Client: The target is a putative anti-sigma factor antagonist: MELMIERDGARVNIKPEEEIHFDNYKEVEAAIVKEIEAGATEVSLDLSNVTTLYSMTLGMFNKIAAAISEKGGRFVLTNINSDIRKVMKATRLDKIITVR

The starting nanobody is: QVQLVESGGGLVQAGGSLRLSCTASGRTSSVRSMAWFRQAPGKERDRVSAINLVLGETWYHDSVKGRFTISRDNAKNTVYLQMNSLKPEDTAVYYCAAGTAWDIFDDENYDYWGQGTQVTVSS

Predicted starting complex, target first:
């Protein structure tokens, strides 16, 4: 999977170039964790190419949110569609992840 | 603490159908996934089907695809397994399981287990 990564100090924006699904979600997780370990205090995941969340994607989001929160940072989702927004609200993950 | 109660097991002839039910009680607001496992004598316990209770996402073991259907009634805290075209090799104790993790694919994520219900398929 190709990821666009832009860094501005301790803020990092990551944009998957395709849908996140079973075969590739670990690559997205690893990229985000690497930035957290390198000292990123805000990681934004741009979901403009993502239309659907799956159970493994929600599991990934929860792990990332916990990991960055432990270091005092925040995890942000951007460019989400209405279905994803409803899922974030229904799961209450919007309480621990910033949604734009 | 979550309690799971299965029902609907029994004896059925090959080609027949059964509907299993599993009702969750207790602290169910944290339950995010539910699954059916089965274990035949001398075999390991295998996940048969799973469902994410928020997404509605489902999964089926290849041996049951097209024959079994998992469904949910969130208002009743209940999941069902409709088992059609049953075969003798489907004979097992069927266990309901529930987890607090979102991922339905990792067997280690299922923290709560029912007592099991016997399904016997005669030839």
């Amino acid at each position: 999977m190709e990821l666009m990564i832009e860094r501005d100090g301790a803020r990092v924006n990551i944009k998957p170039e395709e849908e996140i699904h079973f075969d590739n979600y670990k690559e997205v997780e690893a990229a985000i964790v690497k930035e957290i370990e390198a000292g990123a205090t805000e990681v934004s995941l741009d979901l403009s190419n993502v239309t659907t969340l799956y159970s493994m994607t929600l599991g990934m989001f929860n792990k990332i949110a916990a990991a960055i929160s432990e270091k005092g940072g925040r995890f942000v989702l951007t460019n989400i569609n209405s279905d994803i927004r409803k899922v974030m609200k229904a799961t209450r993950l919007d309480k621990i992840i910033t949604v734009r | 603490q979550v309690q799971l109660v299965e029902s609907g097991g029994g004896l059925v002839q090959a080609g027949g159908s059964l509907r299993l039910s599993c009702t969750a009680s207790g602290r169910t607001s944290s339950v995010r996934s539910m699954a059916w496992f089965r274990q035949a004598p001398g075999k390991e316990r295998d996940r048969v089907s799973a469902i994410n209770l928020v997404l509605g996402e489902t999964w089926y073991h290849d041996s049951v695809k097209g024959r079994f259907t998992i469904s949910r009634d969130n208002a009743k805290n209940t999941v069902y397994l409709q088992m059609n075209s049953l075969k003798p090799e489907d004979t097992a104790v069927y266990y309901c399981a529930a987890g607090t993790a979102w991922d339905i694919f990792d067997d280690e994520n299922y923290d709560y287990w029912g007592q099991g219900t016997q399904v016997t398929v005669s030839s």

Consultant: Every structure and binding outcome here is a computational prediction, not an assay result.

Client: Numbering each chain sequentially, binder Asn52 touches target Ser55, and binder Leu55 touches target Tyr54, Ser55, Leu58 and Val87. How do N52Y and L55I alter recognition?

Consultant: Predicted recognition worsens greatly, so the starting design remains the incumbent. No reliable pose emerges. Added bulk or altered branching may spoil the fit, but neither edit is isolated.

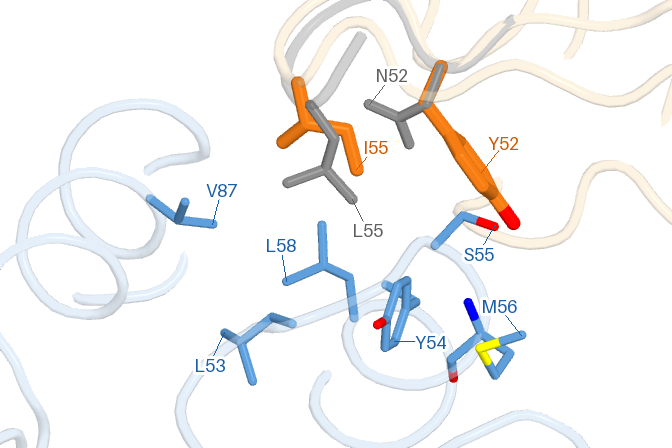
N52Y and L55I overlaid on the earlier pose near target Tyr54, Ser55 and Leu58, with old side chains gray, new ones orange and target residues blue. Here and below, any dashes link polar atoms that lie close in one sampled model; only those that persist from model to model count as bonds in the text.

Client: Binder Arg32 has no steady contact, while Trp102 meets target Leu58 and Thr91. True or false: R32F with W102Y would boost affinity.

Consultant: True, predicted affinity rises, and this mutant becomes the incumbent. Phe32 rests against target Thr91. Tyr102 keeps tryptophan's contacts, adds target Asn62 and Leu93, and hydrogen-bonds to Thr91's backbone. Both rings plausibly suit this largely nonpolar patch, though their contributions cannot be separated.

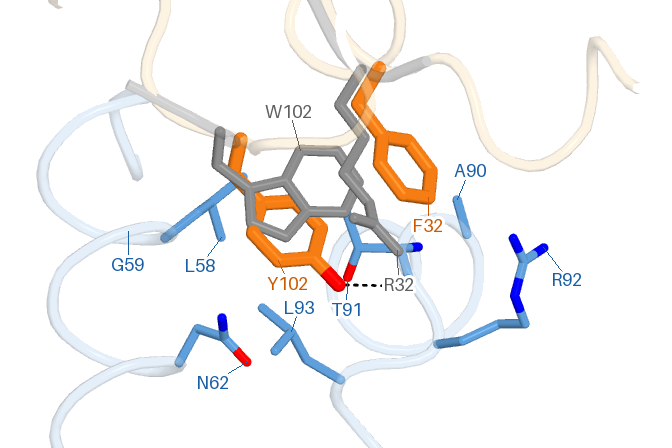
R32F and W102Y beside target Leu58, Asn62, Thr91 and Leu93.

Client: Y102T replaces that tyrosine, and D103T replaces an aspartate grazing target Ser55 and Met56. Will the target be bound less tightly?

Consultant: Yes, far less tightly in the prediction, with no dependable pose. Threonine probably cannot match the ring's reach, although losing the aspartate may also matter.

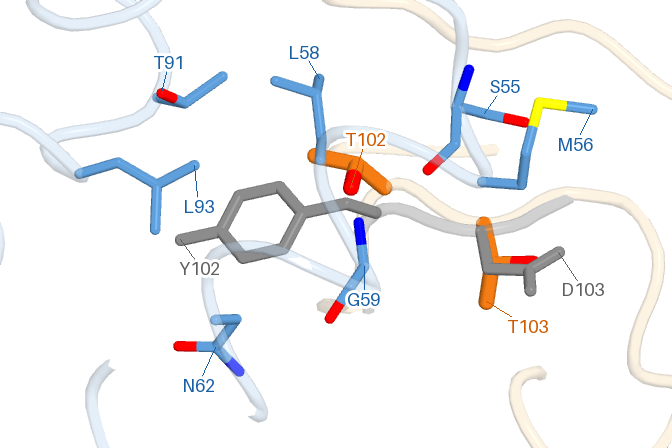
Y102T and D103T overlaid on the earlier pose near target Ser55, Met56 and Leu58.

Client: Binder Asp111 makes no lasting target contact. How does D111L alter recognition?

Consultant: Predicted recognition is essentially unchanged, so the incumbent stays. Despite small shifts elsewhere around target Ser55, Leu111 also makes no contact, which likely explains the indifference.

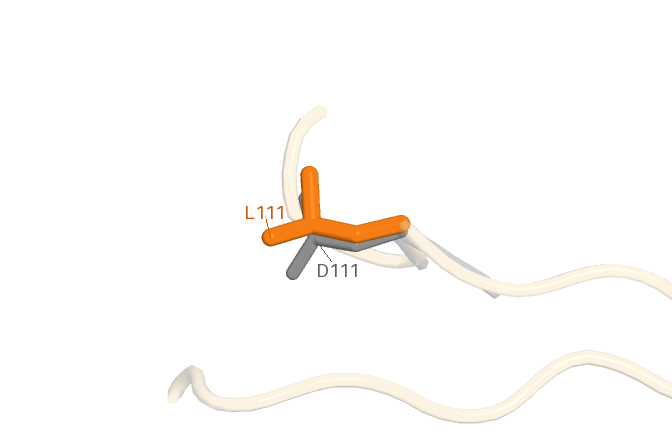
D111L, with no target residue close enough to draw.

Client: Binder Leu55 now touches target Leu53 alongside its original partners, and Tyr102 spans target Leu58, Asn62, Thr91 and Leu93. True or false: L55G with Y102D would boost affinity.

Consultant: False; computed affinity falls steeply, and the pose is uncertain. Glycine removes a side chain and aspartate brings charge toward leucines; either could undo the packing.

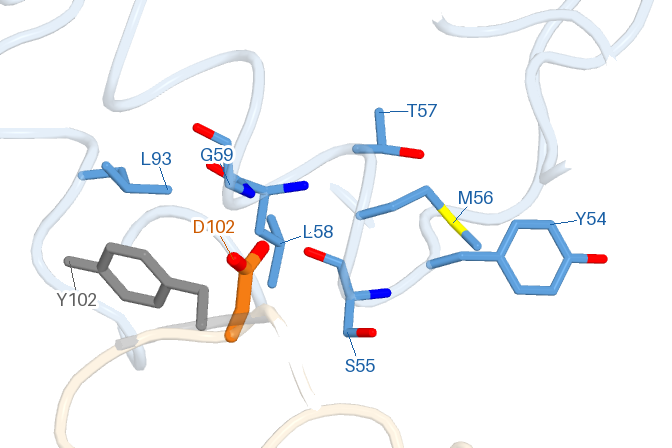
Y102D overlaid on the earlier pose near target Leu58, Gly59 and Leu93.

Client: Binder Tyr102 hydrogen-bonds to target Thr91, and binder Ile104 leans on target Ser55. Will binding be looser after Y102F and I104V?

Consultant: Yes, it is predicted to loosen. Phe102 retains the ring contacts without the hydrogen bond, and Val104 only brushes Ser55. The missing hydroxyl, the shorter side chain or both may be responsible.

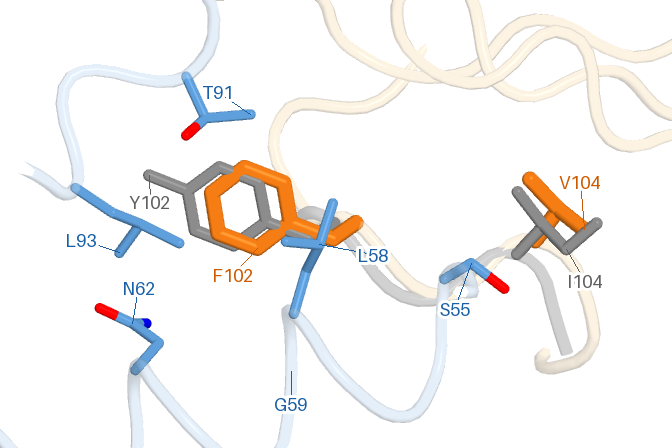
Y102F and I104V beside target Ser55, Leu58 and Thr91.

Client: Binder Val54 sits against target Val87, Ala90 and Thr91. How does V54L alter recognition?

Consultant: Modelled recognition worsens sharply, leaving no trustworthy pose. Leucine is also nonpolar, so its extra length probably fits poorly against this helix.

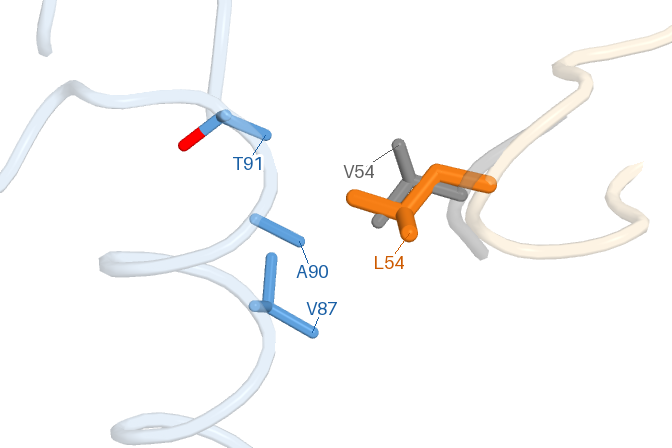
V54L beside target Val87, Ala90 and Thr91.

Client: Binder Phe32 contacts target Thr91. True or false: F32K would boost affinity.

Consultant: False; expected affinity drops a long way, without a settled pose. Lysine may forfeit the ring's packing while placing positive charge near target Arg92.

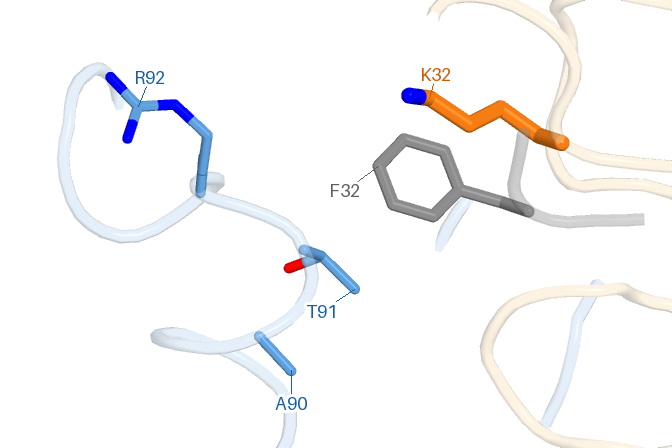
F32K beside target Ala90, Thr91 and Arg92.

Client: Will the target be held less tightly after I104H replaces the isoleucine touching target Ser55?

Consultant: Yes, less tightly, as modelled. His104 hardly reaches Ser55, and binder Phe105 loses target Met56, although binder Glu57 gains packing against Ser55. Isoleucine's shape may help seat this loop.

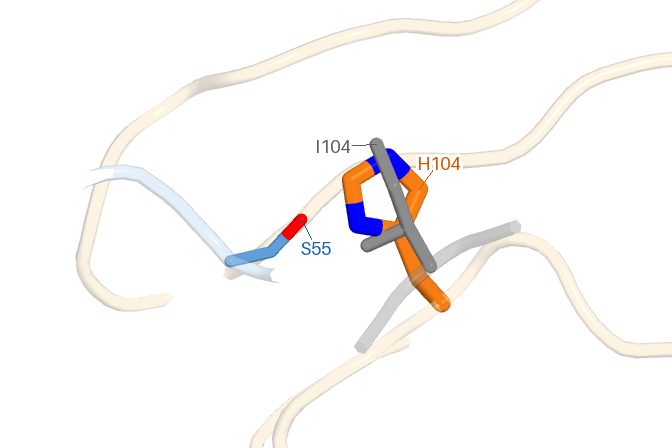
I104H beside target Ser55.

Client: In the incumbent, Phe105 lies against target Met56. How does F105Y alter recognition?

Consultant: Predicted recognition improves, making this mutant the incumbent. Tyr105 keeps the Met56 contact, and binder Glu57 gains packing against target Ser55. Aromatic rings generally suit methionine, but no new hydrogen bond explains the hydroxyl's benefit.

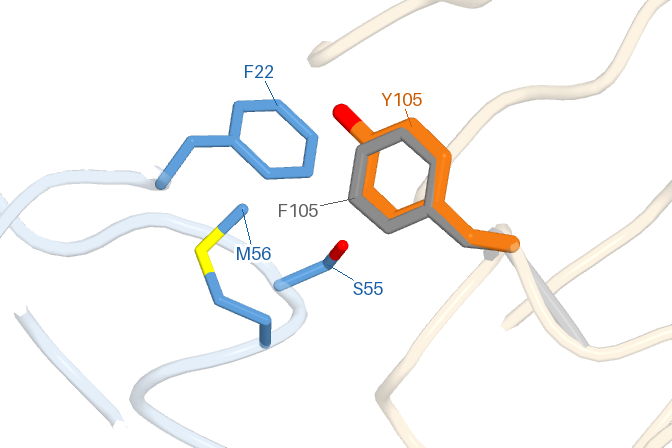
F105Y beside target Phe22, Ser55 and Met56.

Client: Binder Ala101 has no steady target partner. True or false: A101G would boost affinity.

Consultant: True, computed affinity goes up, and the edit is kept. Gly101 has no partner either, but target Ser55 now hydrogen-bonds to binder Asn52 and nestles against binder Asp103 and Tyr105. It loses packing with binder Asn52 and Leu55, while binder Tyr102 leaves target Gly59. Glycine's flexibility may let the loop settle differently.

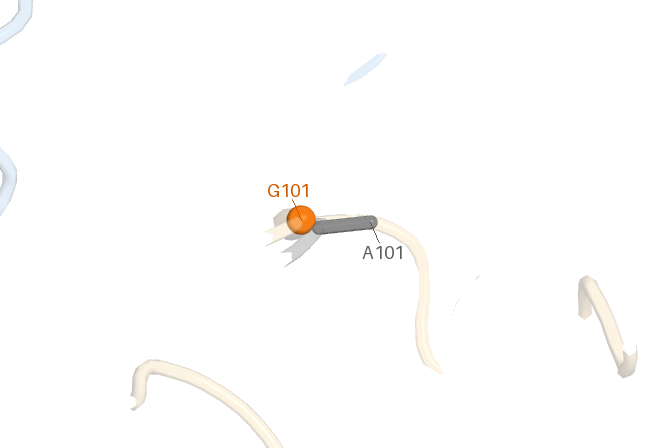
A101G, with no target residue close enough to draw.

Client: Binder Leu55 now touches target Tyr54, Leu58 and Val87. Will binding be less tight after L55M?

Consultant: Yes, the prediction is much weaker binding. Met55 keeps those partners and adds target Leu53 and Ser55. Binder Tyr102 regains target Gly59 and binder Ile104's backbone hydrogen-bonds to Ser55, but the Ser55 contacts gained with A101G vanish. Flexible methionine may disturb its neighbours: extra contacts need not mean a better fit.

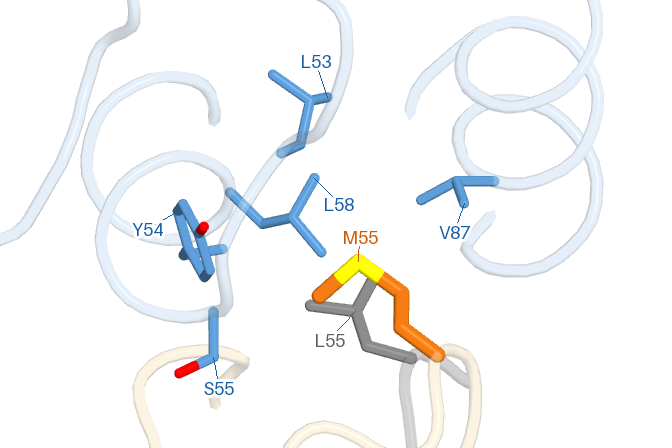
L55M beside target Leu53, Tyr54, Ser55, Leu58 and Val87.

Client: Binder Ser33 lacks a stable target contact. How does S33I alter recognition?

Consultant: Modelled recognition improves, giving a new incumbent. Ile33 also lacks one, so contacts do not explain the gain. It might support the binding loops from within.

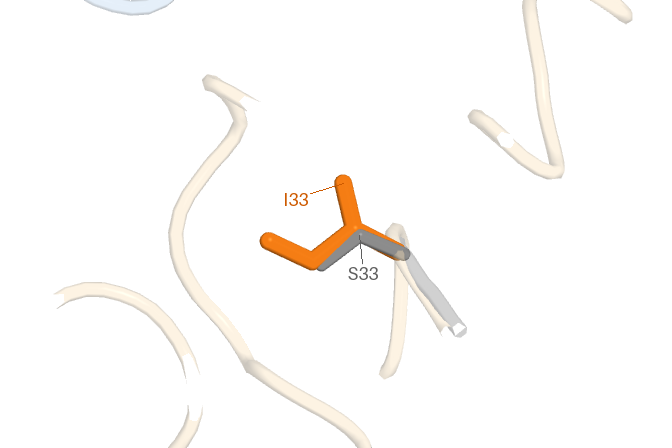
S33I, with no target residue close enough to draw.

Client: Binder Ser29 skims target Arg92, and binder Asp103 meets target Ser55 and Met56. True or false: S29P with D103W would boost affinity.

Consultant: False; predicted affinity plunges, and no convincing pose remains. Proline could distort its loop, or tryptophan could crowd the interface.

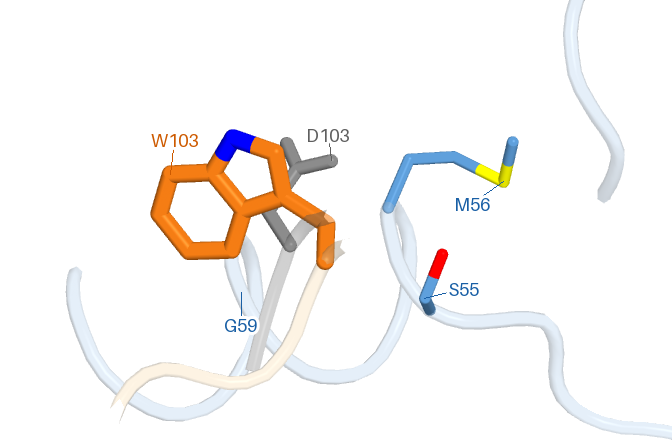
D103W beside target Ser55, Met56 and Gly59.

Client: Binder Phe32 and Tyr102 share target Thr91, with the tyrosine also reaching target Ser55, Leu58, Asn62 and Leu93. Will binding be less tight after F32S and Y102V?

Consultant: Yes, far less tight by prediction. Ser32 loses contact. Val102 keeps a backbone hydrogen bond to Ser55 and touches Leu58 and Thr91, but loses Asn62, Leu93 and the bond to Thr91. The smaller side chains probably leave this patch underfilled.

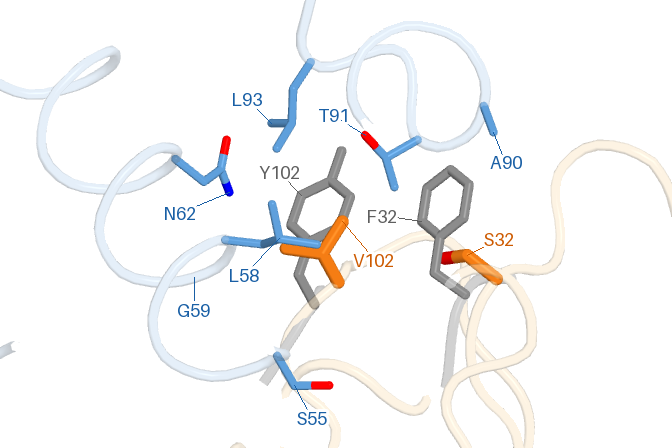
F32S and Y102V beside target Leu58, Asn62, Thr91 and Leu93.

Client: Binder Tyr105 covers target Ser55 and Met56. How does Y105K alter recognition?

Consultant: Computed recognition worsens severely, with no reliable placement. Charged lysine is probably a poor substitute for a flat ring against methionine.

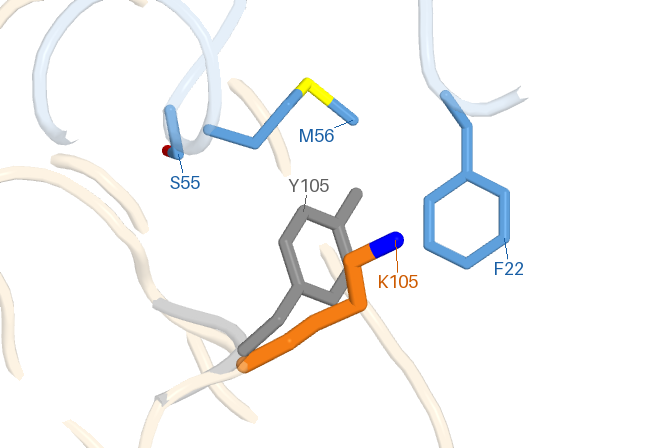
Y105K overlaid on the earlier pose near target Phe22, Ser55 and Met56.

Client: Which design is best overall?

Consultant: The incumbent carrying R32F, S33I, A101G, W102Y and F105Y. Its interface is confidently modelled, and its predicted binding is far better than the starting design's. Its sequence is: QVQLVESGGGLVQAGGSLRLSCTASGRTSSVFIMAWFRQAPGKERDRVSAINLVLGETWYHDSVKGRFTISRDNAKNTVYLQMNSLKPEDTAVYYCAAGTGYDIYDDENYDYWGQGTQVTVSS

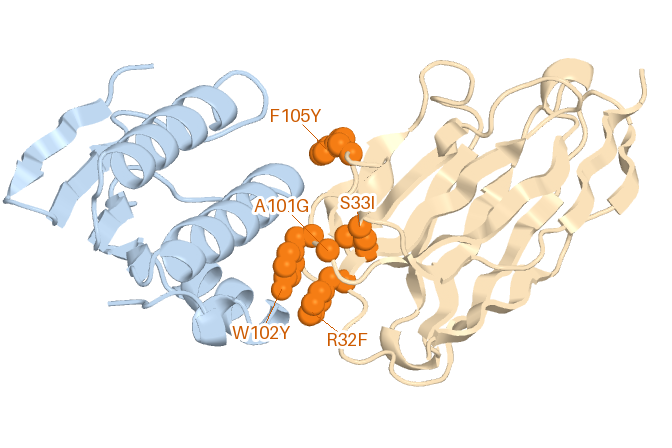
The final complex, with the target pale blue, the binder pale orange and changed side chains as orange spheres.

Client: What does this target want from a binder?

Consultant: The predictions favor aromatic rings against its helices: binder Phe32 on target Thr91, binder Tyr105 on target Met56, and binder Tyr102 across target Leu58, Asn62 and Leu93, hydrogen-bonded to Thr91's backbone.

They also favor closely fitted aliphatic side chains at binder Val54, Leu55 and Ile104. Polar binder residues Asn52, Glu57 and Asp103 surround target Ser55, though no mutant isolates their value. Away from direct contact, the binder's Gly101 and Ile33 are preferred.

The predictions discourage replacing the rings with small or charged residues, and assuming that conservative edits such as V54L or L55M are harmless.